A binder for this site had to cover exposed hydrocarbon while accommodating the acids beside it. The target was a head-tail adaptor protein from Lachnospiraceae, whose strands place isoleucine and leucine side chains among glutamate and aspartate. Burying hydrocarbon is generally favorable, but burying a carboxylate is costly unless a polar partner replaces the water it loses.

Target sequence: MRAIPKSFLIHEAILLQEVPGEWGAESLEIIAELKRIRIEPSSKLVRDKNNVEWQLLAVMFFDCRNSSPRDFEFKEDQIVDFHGLKHRIVSIEPLYDNKKLHHCEIGMVRYAGKSDNQNRQGGRGGEHQNGWR

Starting nanobody (VHH): QVQLQESGGGLVQAGGSLRLSCAASGNIFNIEVMGWYRQAPGKEREFVASITRSGFTLYADSVKGRFTISRDNAKNTVYLQMNSLKPEDTAVYYCAVLDRYRLGRFGEGGYWGQGTQVTVSS

Modelled complex:
């Protein structure tokens, strides 16, 4: 199967993560600059690893061959800043072709920071994971 | 594989300005994010500002409006213009970079300089 064409992958975004901040506030740290991606609106319903249901705001397409950075692994609760609008990753769908990863479809909702987590405390399971490896 | 050299620190009066520079050398083609952290005595190292290759910037709330980060990609150098300095800005300032093979938190996967002292007197 062919890679997602670069002509479709016209967007750039900033990948961020939450880290402990001053005075109990969350702060953000840049993880990567995402290039040759595609972000599209979505209203799809998904469930996270803790069985919490989300209505997506957007889906990001990340192609293993044409998108940057290469050999990259997304994690739930990472933040995607697209033109100043911040999104939280709530689902990661890897799509394979002949046992080889072809691309990822990344489900995202609006980022509201700490208050977002508190508002959904009963449905969310736990700590954000920050595992680059 | 990456060496960082900070400069521009020193002693300055409250309300004054300093400009920090950090030049990267070595295997510099992989550098994606450059930034500044600071550490005051007895405190944990804290984020100050960062900038991507394309110029996207992020600042700690405590320095927004007073500090400006910029980057010269041709020189692989990051700058921090610090205006309206306060005594609480006194710290060792560290340059940090995150390359594409160490994508993640600066403190876990990046390269660090040796630091430059900034002292703001009242």

All structures and outcomes here were computed, and none was measured. Numbering runs sequentially along each chain, without an antibody scheme, and all mutations were in the binder.

At the start, binder V33 in CDR1 and T52, F56 and L58 in CDR2 gathered around target I30. Binder Y37 hydrogen-bonded to target E29, as did binder T52 and S54 to target E33, while CDR3 lay against target Q17, I31, P69 and F72. This nanobody was the first working design, the reference for each trial until something surpassed it.

Trial 1 tested R53→H + R105→Q: a probable impairment of predicted binding. Binder R53 had only grazed target E33, while binder R105 had rested against target Q17. The variant could not be placed reliably, so its contacts were unknown. Removing two positive charges near an acidic surface may have hurt, but neither mutation could be blamed alone, and both were dropped.

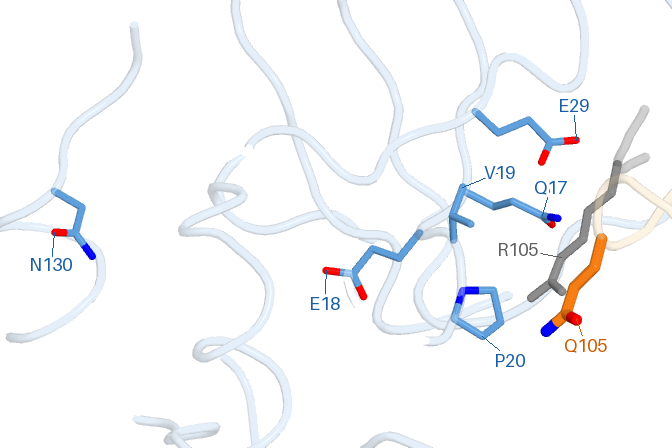
R105→Q is shown with the old side chain gray, the new one orange, and target residues, including Q17, P20 and E29, blue. Throughout, dashed lines are the polar contacts of just the one model drawn; some don't hold up in repeat predictions, and the text doesn't count them.

In trial 2, F56→Y + L58→A made the predicted interaction stronger than the working design's. Binder Y56 kept the ring's contacts with target I14, I30 and D81 and added a hydrogen bond to that aspartate. Binder A58 still touched target I30 but gave up the leucine's contacts with target L28 and E29. The nanobody shifted, bringing its framework D61 into hydrogen bonds with target E26 and S27, while binder T52 lost its bond to target E33. The new hydroxyl, the room to resettle, or both may have helped. The pair was carried forward.

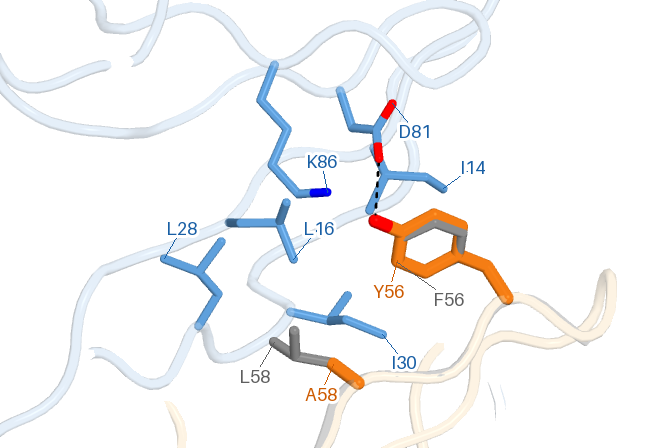
F56→Y + L58→A is shown near target I14, L28, I30 and D81, with the old binder laid onto the new pose.

Introducing A58→I in trial 3 lowered the predicted affinity. Alanine had fitted against target I30, whereas the isoleucine variant had no dependable binding geometry. A bulky, branched side chain may have crowded the shifted arrangement, and alanine stayed.

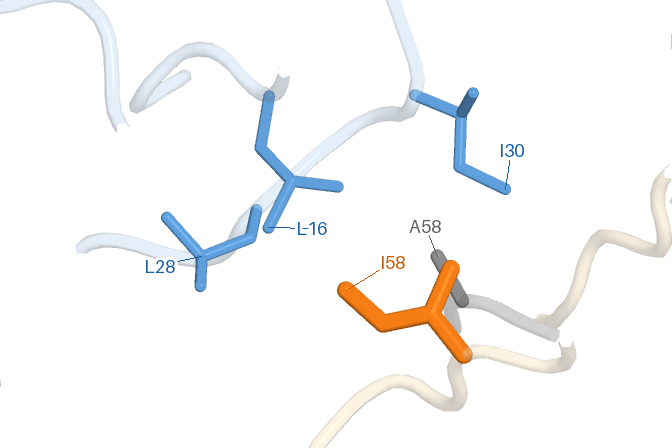
A58→I is shown beside target L16, L28 and I30.

For the T57→N variant of trial 4, modelled binding was about the same. Both side chains merely brushed target I30, suggesting that this position contributed little despite lying between two contact residues. Threonine was retained.

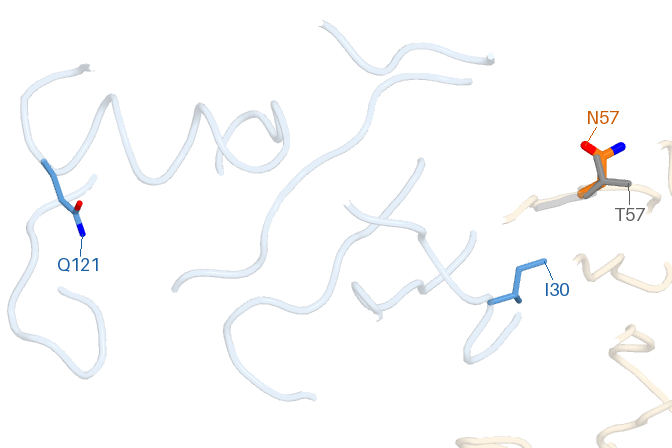
T57→N is shown with target I30 and Q121.

As for L103→P in trial 5, the nanobody was predicted to bind better. Proline sat against target loop residues P69 and F72, just as leucine had, so the contacts alone did not explain the gain. Because its ring restricts the backbone, proline may have steadied CDR3 while preserving a nonpolar contact. It joined the working design.

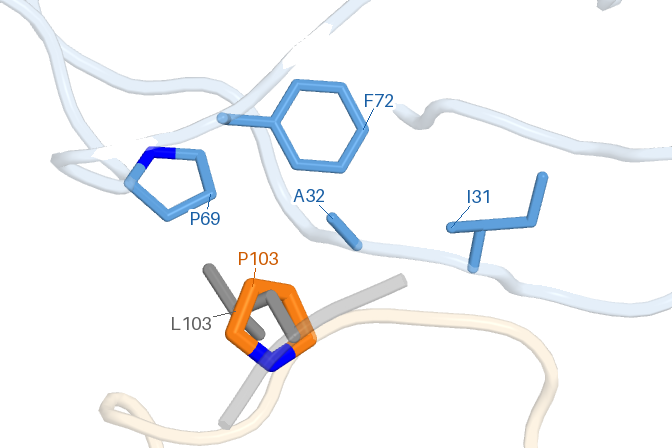
L103→P is shown with target I31, A32, P69 and F72.

Trial 6 tested Y56→T: a probable large impairment of predicted binding. Tyrosine had spanned target I14 and I30 and hydrogen-bonded to target D81, and without it no convincing complex emerged. Threonine also has a hydroxyl, but it is probably too short to reach the acid or cover the isoleucines as either aromatic ring had. Tyrosine remained.

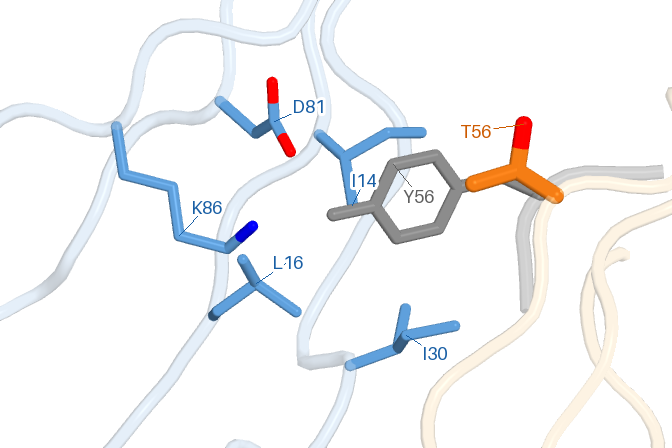
Y56→T is laid onto the earlier design's pose near target I14, I30 and D81.

Relative to the working design, F106→Y in trial 7 made the computed interaction far weaker. This CDR3 phenylalanine had only skimmed target E29, and the variant's placement was uncertain. Such a light contact did not account for so large a loss, although the added hydroxyl may have lacked room or a partner. The mutation was discarded.

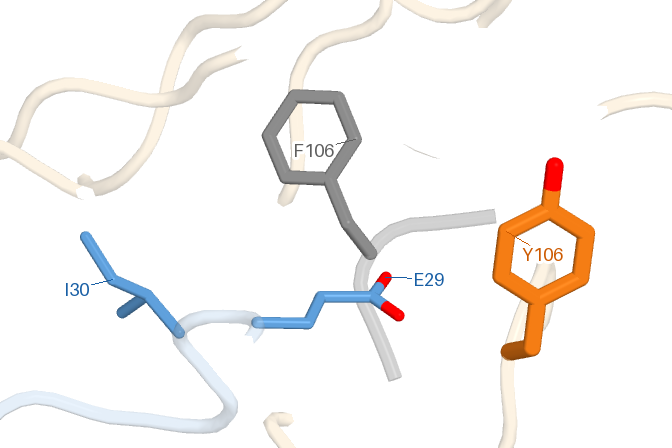
F106→Y is laid onto the earlier design's pose beside target E29 and I30.

Introducing I51→R in trial 8 left the predicted affinity roughly unchanged. Either CDR2 residue made only marginal contact with target I30. Elsewhere, binder Y56 gained contact with target L16, while binder F47 and D61 lost their packing against target V19 and E26, respectively. The added positive charge found no acidic partner, and isoleucine was kept.

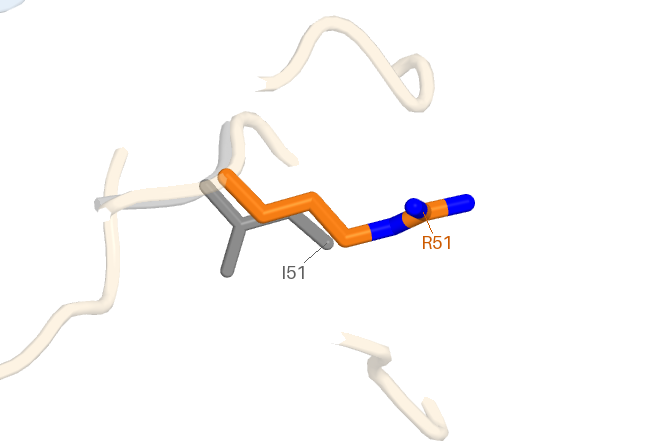
I51→R is shown with no target residue close enough to be drawn.

For the F106→M variant of trial 9, modelled binding improved. Methionine touched target E29 as lightly as phenylalanine had, but neighboring binder R105 now settled against that glutamate. The benefit may have been indirect, with a flexible side chain letting CDR3 sit in a way that neither rigid ring allowed. Methionine was carried forward.

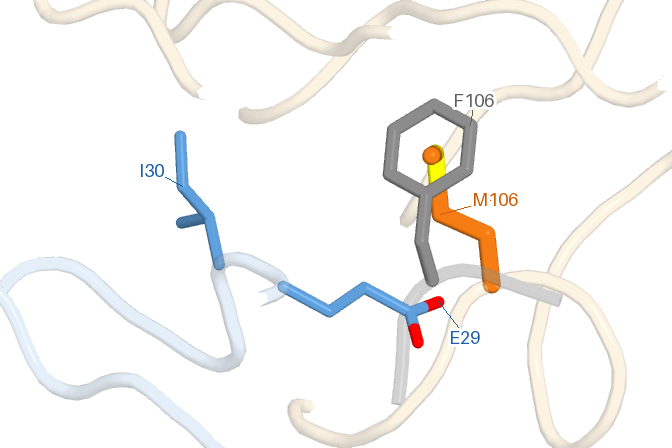
F106→M is shown beside target E29 and I30.

As for N30→D + Y101→S in trial 10, the nanobody was predicted to bind worse. Neither position, in CDR1 and CDR3 respectively, touched the target consistently before or after, so contacts offered no explanation. Extra negative charge facing an acidic target, or lost aromatic support within a loop, were possible causes. Neither mutation was kept.

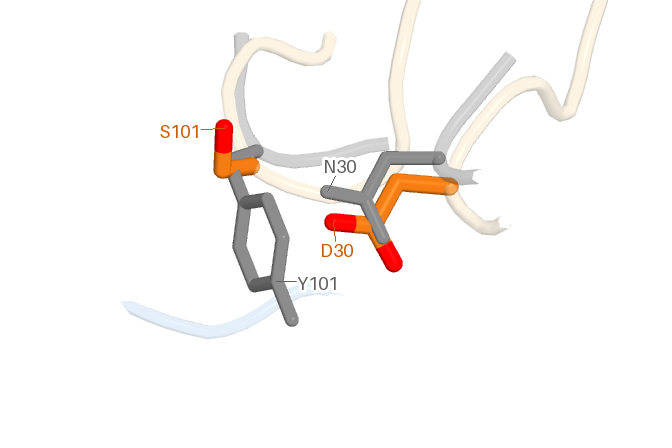
N30→D + Y101→S is shown with no target residue near enough to appear.

Trial 11 tested T57→A + R105→P + G107→R: a probable improvement in predicted binding. Binder R107 formed a salt bridge with target E29, where glycine had made no lasting contact. Binder P105 kept the arginine's contact with target Q17 and exchanged target P20 and E29 for I31, while binder A57 lost a faint touch on target I30. The salt bridge was an appealing explanation, as was proline's nonpolar ring against an isoleucine, but no variant separated these effects. All three mutations entered the working design.

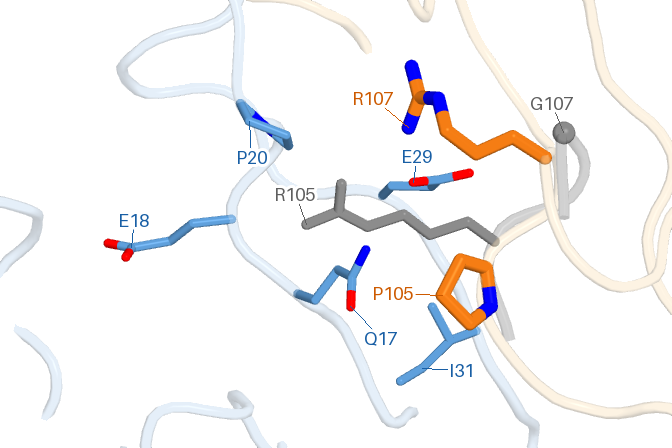
R105→P + G107→R is shown with target Q17, P20, E29 and I31.

In trial 12, E32→A + T52→L + G109→S made the predicted interaction far weaker than the working design's. Binder E32 had sat near the like charge of target E33, binder T52 had leaned on target I30, and binder G109 had lacked a steady partner. Removing the repulsion looked reasonable, yet the variant gave no trustworthy pose. Leucine may have fitted poorly, or CDR3 may have needed glycine's backbone freedom, but the cause remained unresolved. The set was dropped.

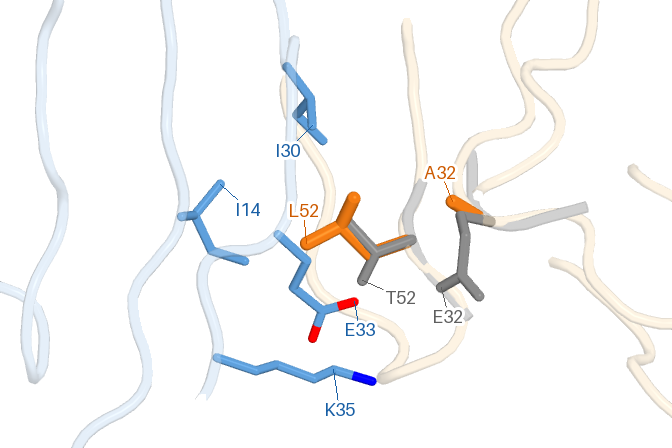
E32→A + T52→L is laid onto the earlier design's pose near target I14, I30, E33 and K35.

Introducing V33→P + P105→R in trial 13 sharply lowered the predicted affinity. Binder V33 had contacted target I30, and binder P105 had lain against target Q17 and I31, but the variant's contacts could not be established. Arginine had occupied position 105 in earlier working designs, so suspicion fell more on the new proline, which removes a backbone hydrogen-bond donor. However, the restored arginine also had a new neighbor in binder R107. Both mutations were set aside.

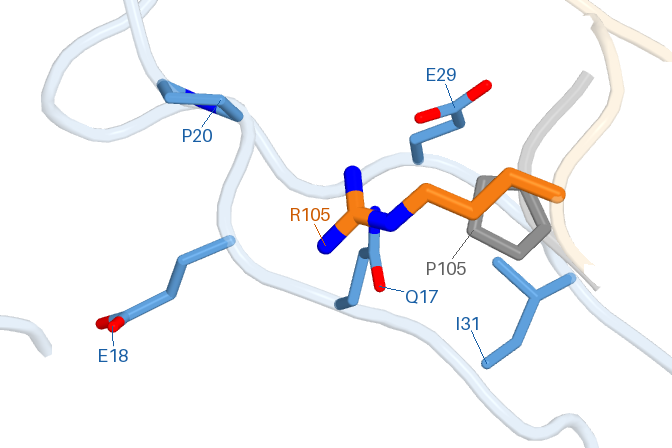
P105→R is laid onto the earlier design's pose near target Q17, E29 and I31.

For the T52→I + A58→V variant of trial 14, modelled binding was essentially unchanged. Both positions still contacted target I30, and binder I52 also reached target E33. Hydrogen bonds from binder S54 to target E33 and from the binder M106 backbone to target E29 disappeared, so added packing may have offset lost polar contacts. In this pairing, position 52 accepted a larger hydrophobic residue and position 58 a modest increase in size. The working design stayed as it was.

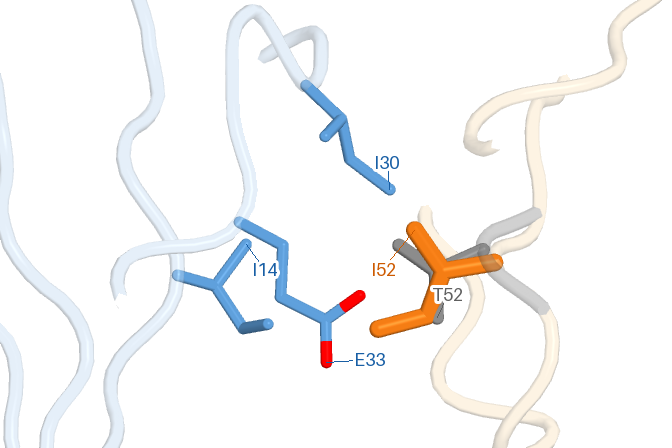
T52→I is shown with target I14, I30 and E33.

As for S50→G + Y59→F in trial 15, the nanobody was expected to bind about as well as before. Binder positions 50 and 59 remained in glancing contact with target I30 and S27, respectively, and binder L98 gained contact with target I31. The two hydroxyls appeared dispensable, but the mutations were not adopted.

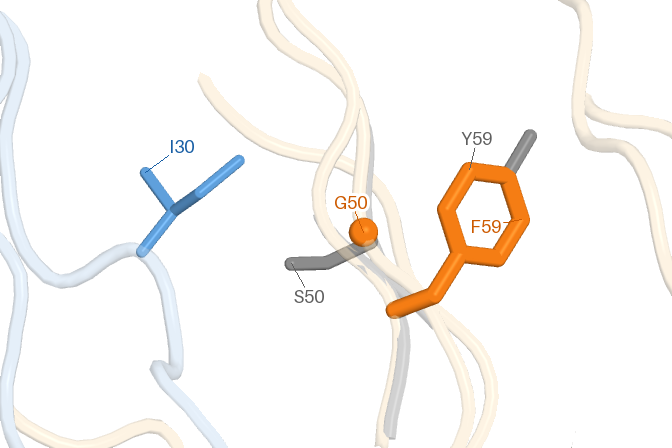
S50→G + Y59→F is shown with target I30.

The best design overall was the one from trial 11: QVQLQESGGGLVQAGGSLRLSCAASGNIFNIEVMGWYRQAPGKEREFVASITRSGYAAYADSVKGRFTISRDNAKNTVYLQMNSLKPEDTAVYYCAVLDRYRPGPMREGGYWGQGTQVTVSS

It carried F56→Y + T57→A + L58→A + L103→P + R105→P + F106→M + G107→R. Its interface was modelled with confidence, and it was predicted to bind far better than the starting nanobody.

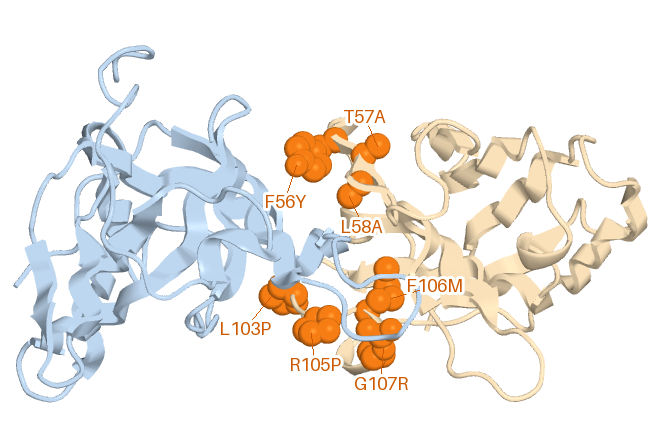
The final complex is shown with the target pale blue, the binder pale orange, and side chains that differ from the start as orange spheres.

The predictions favored a binder that surrounded target I30 with compact side chains at positions 33, 52 and 58 and an aromatic ring at 56, where tyrosine could also bond to target D81. In CDR3, they favored proline at 103 against target P69 and F72, and flexible methionine at 106. Proline at 105 and arginine at 107 were favored as part of a group, next to a backbone hydrogen bond between binder G104 and target I31. Key acids had polar partners: binder Y37, R107 and the M106 backbone met target E29, and binder S54 met target E33. Binder framework residues F47 and D61 extended the interface to target V19, E26 and S27.

The clearest things to avoid were short threonine at binder position 56, bulky isoleucine at 58 and tyrosine at 106. Proline at 33 and a more negative net charge were also suspect, though seen only in combined mutations. Overall, the predictions favored snug nonpolar cover for the target's isoleucines, with hydrogen-bond donors and positive charge placed where they could reach its acids.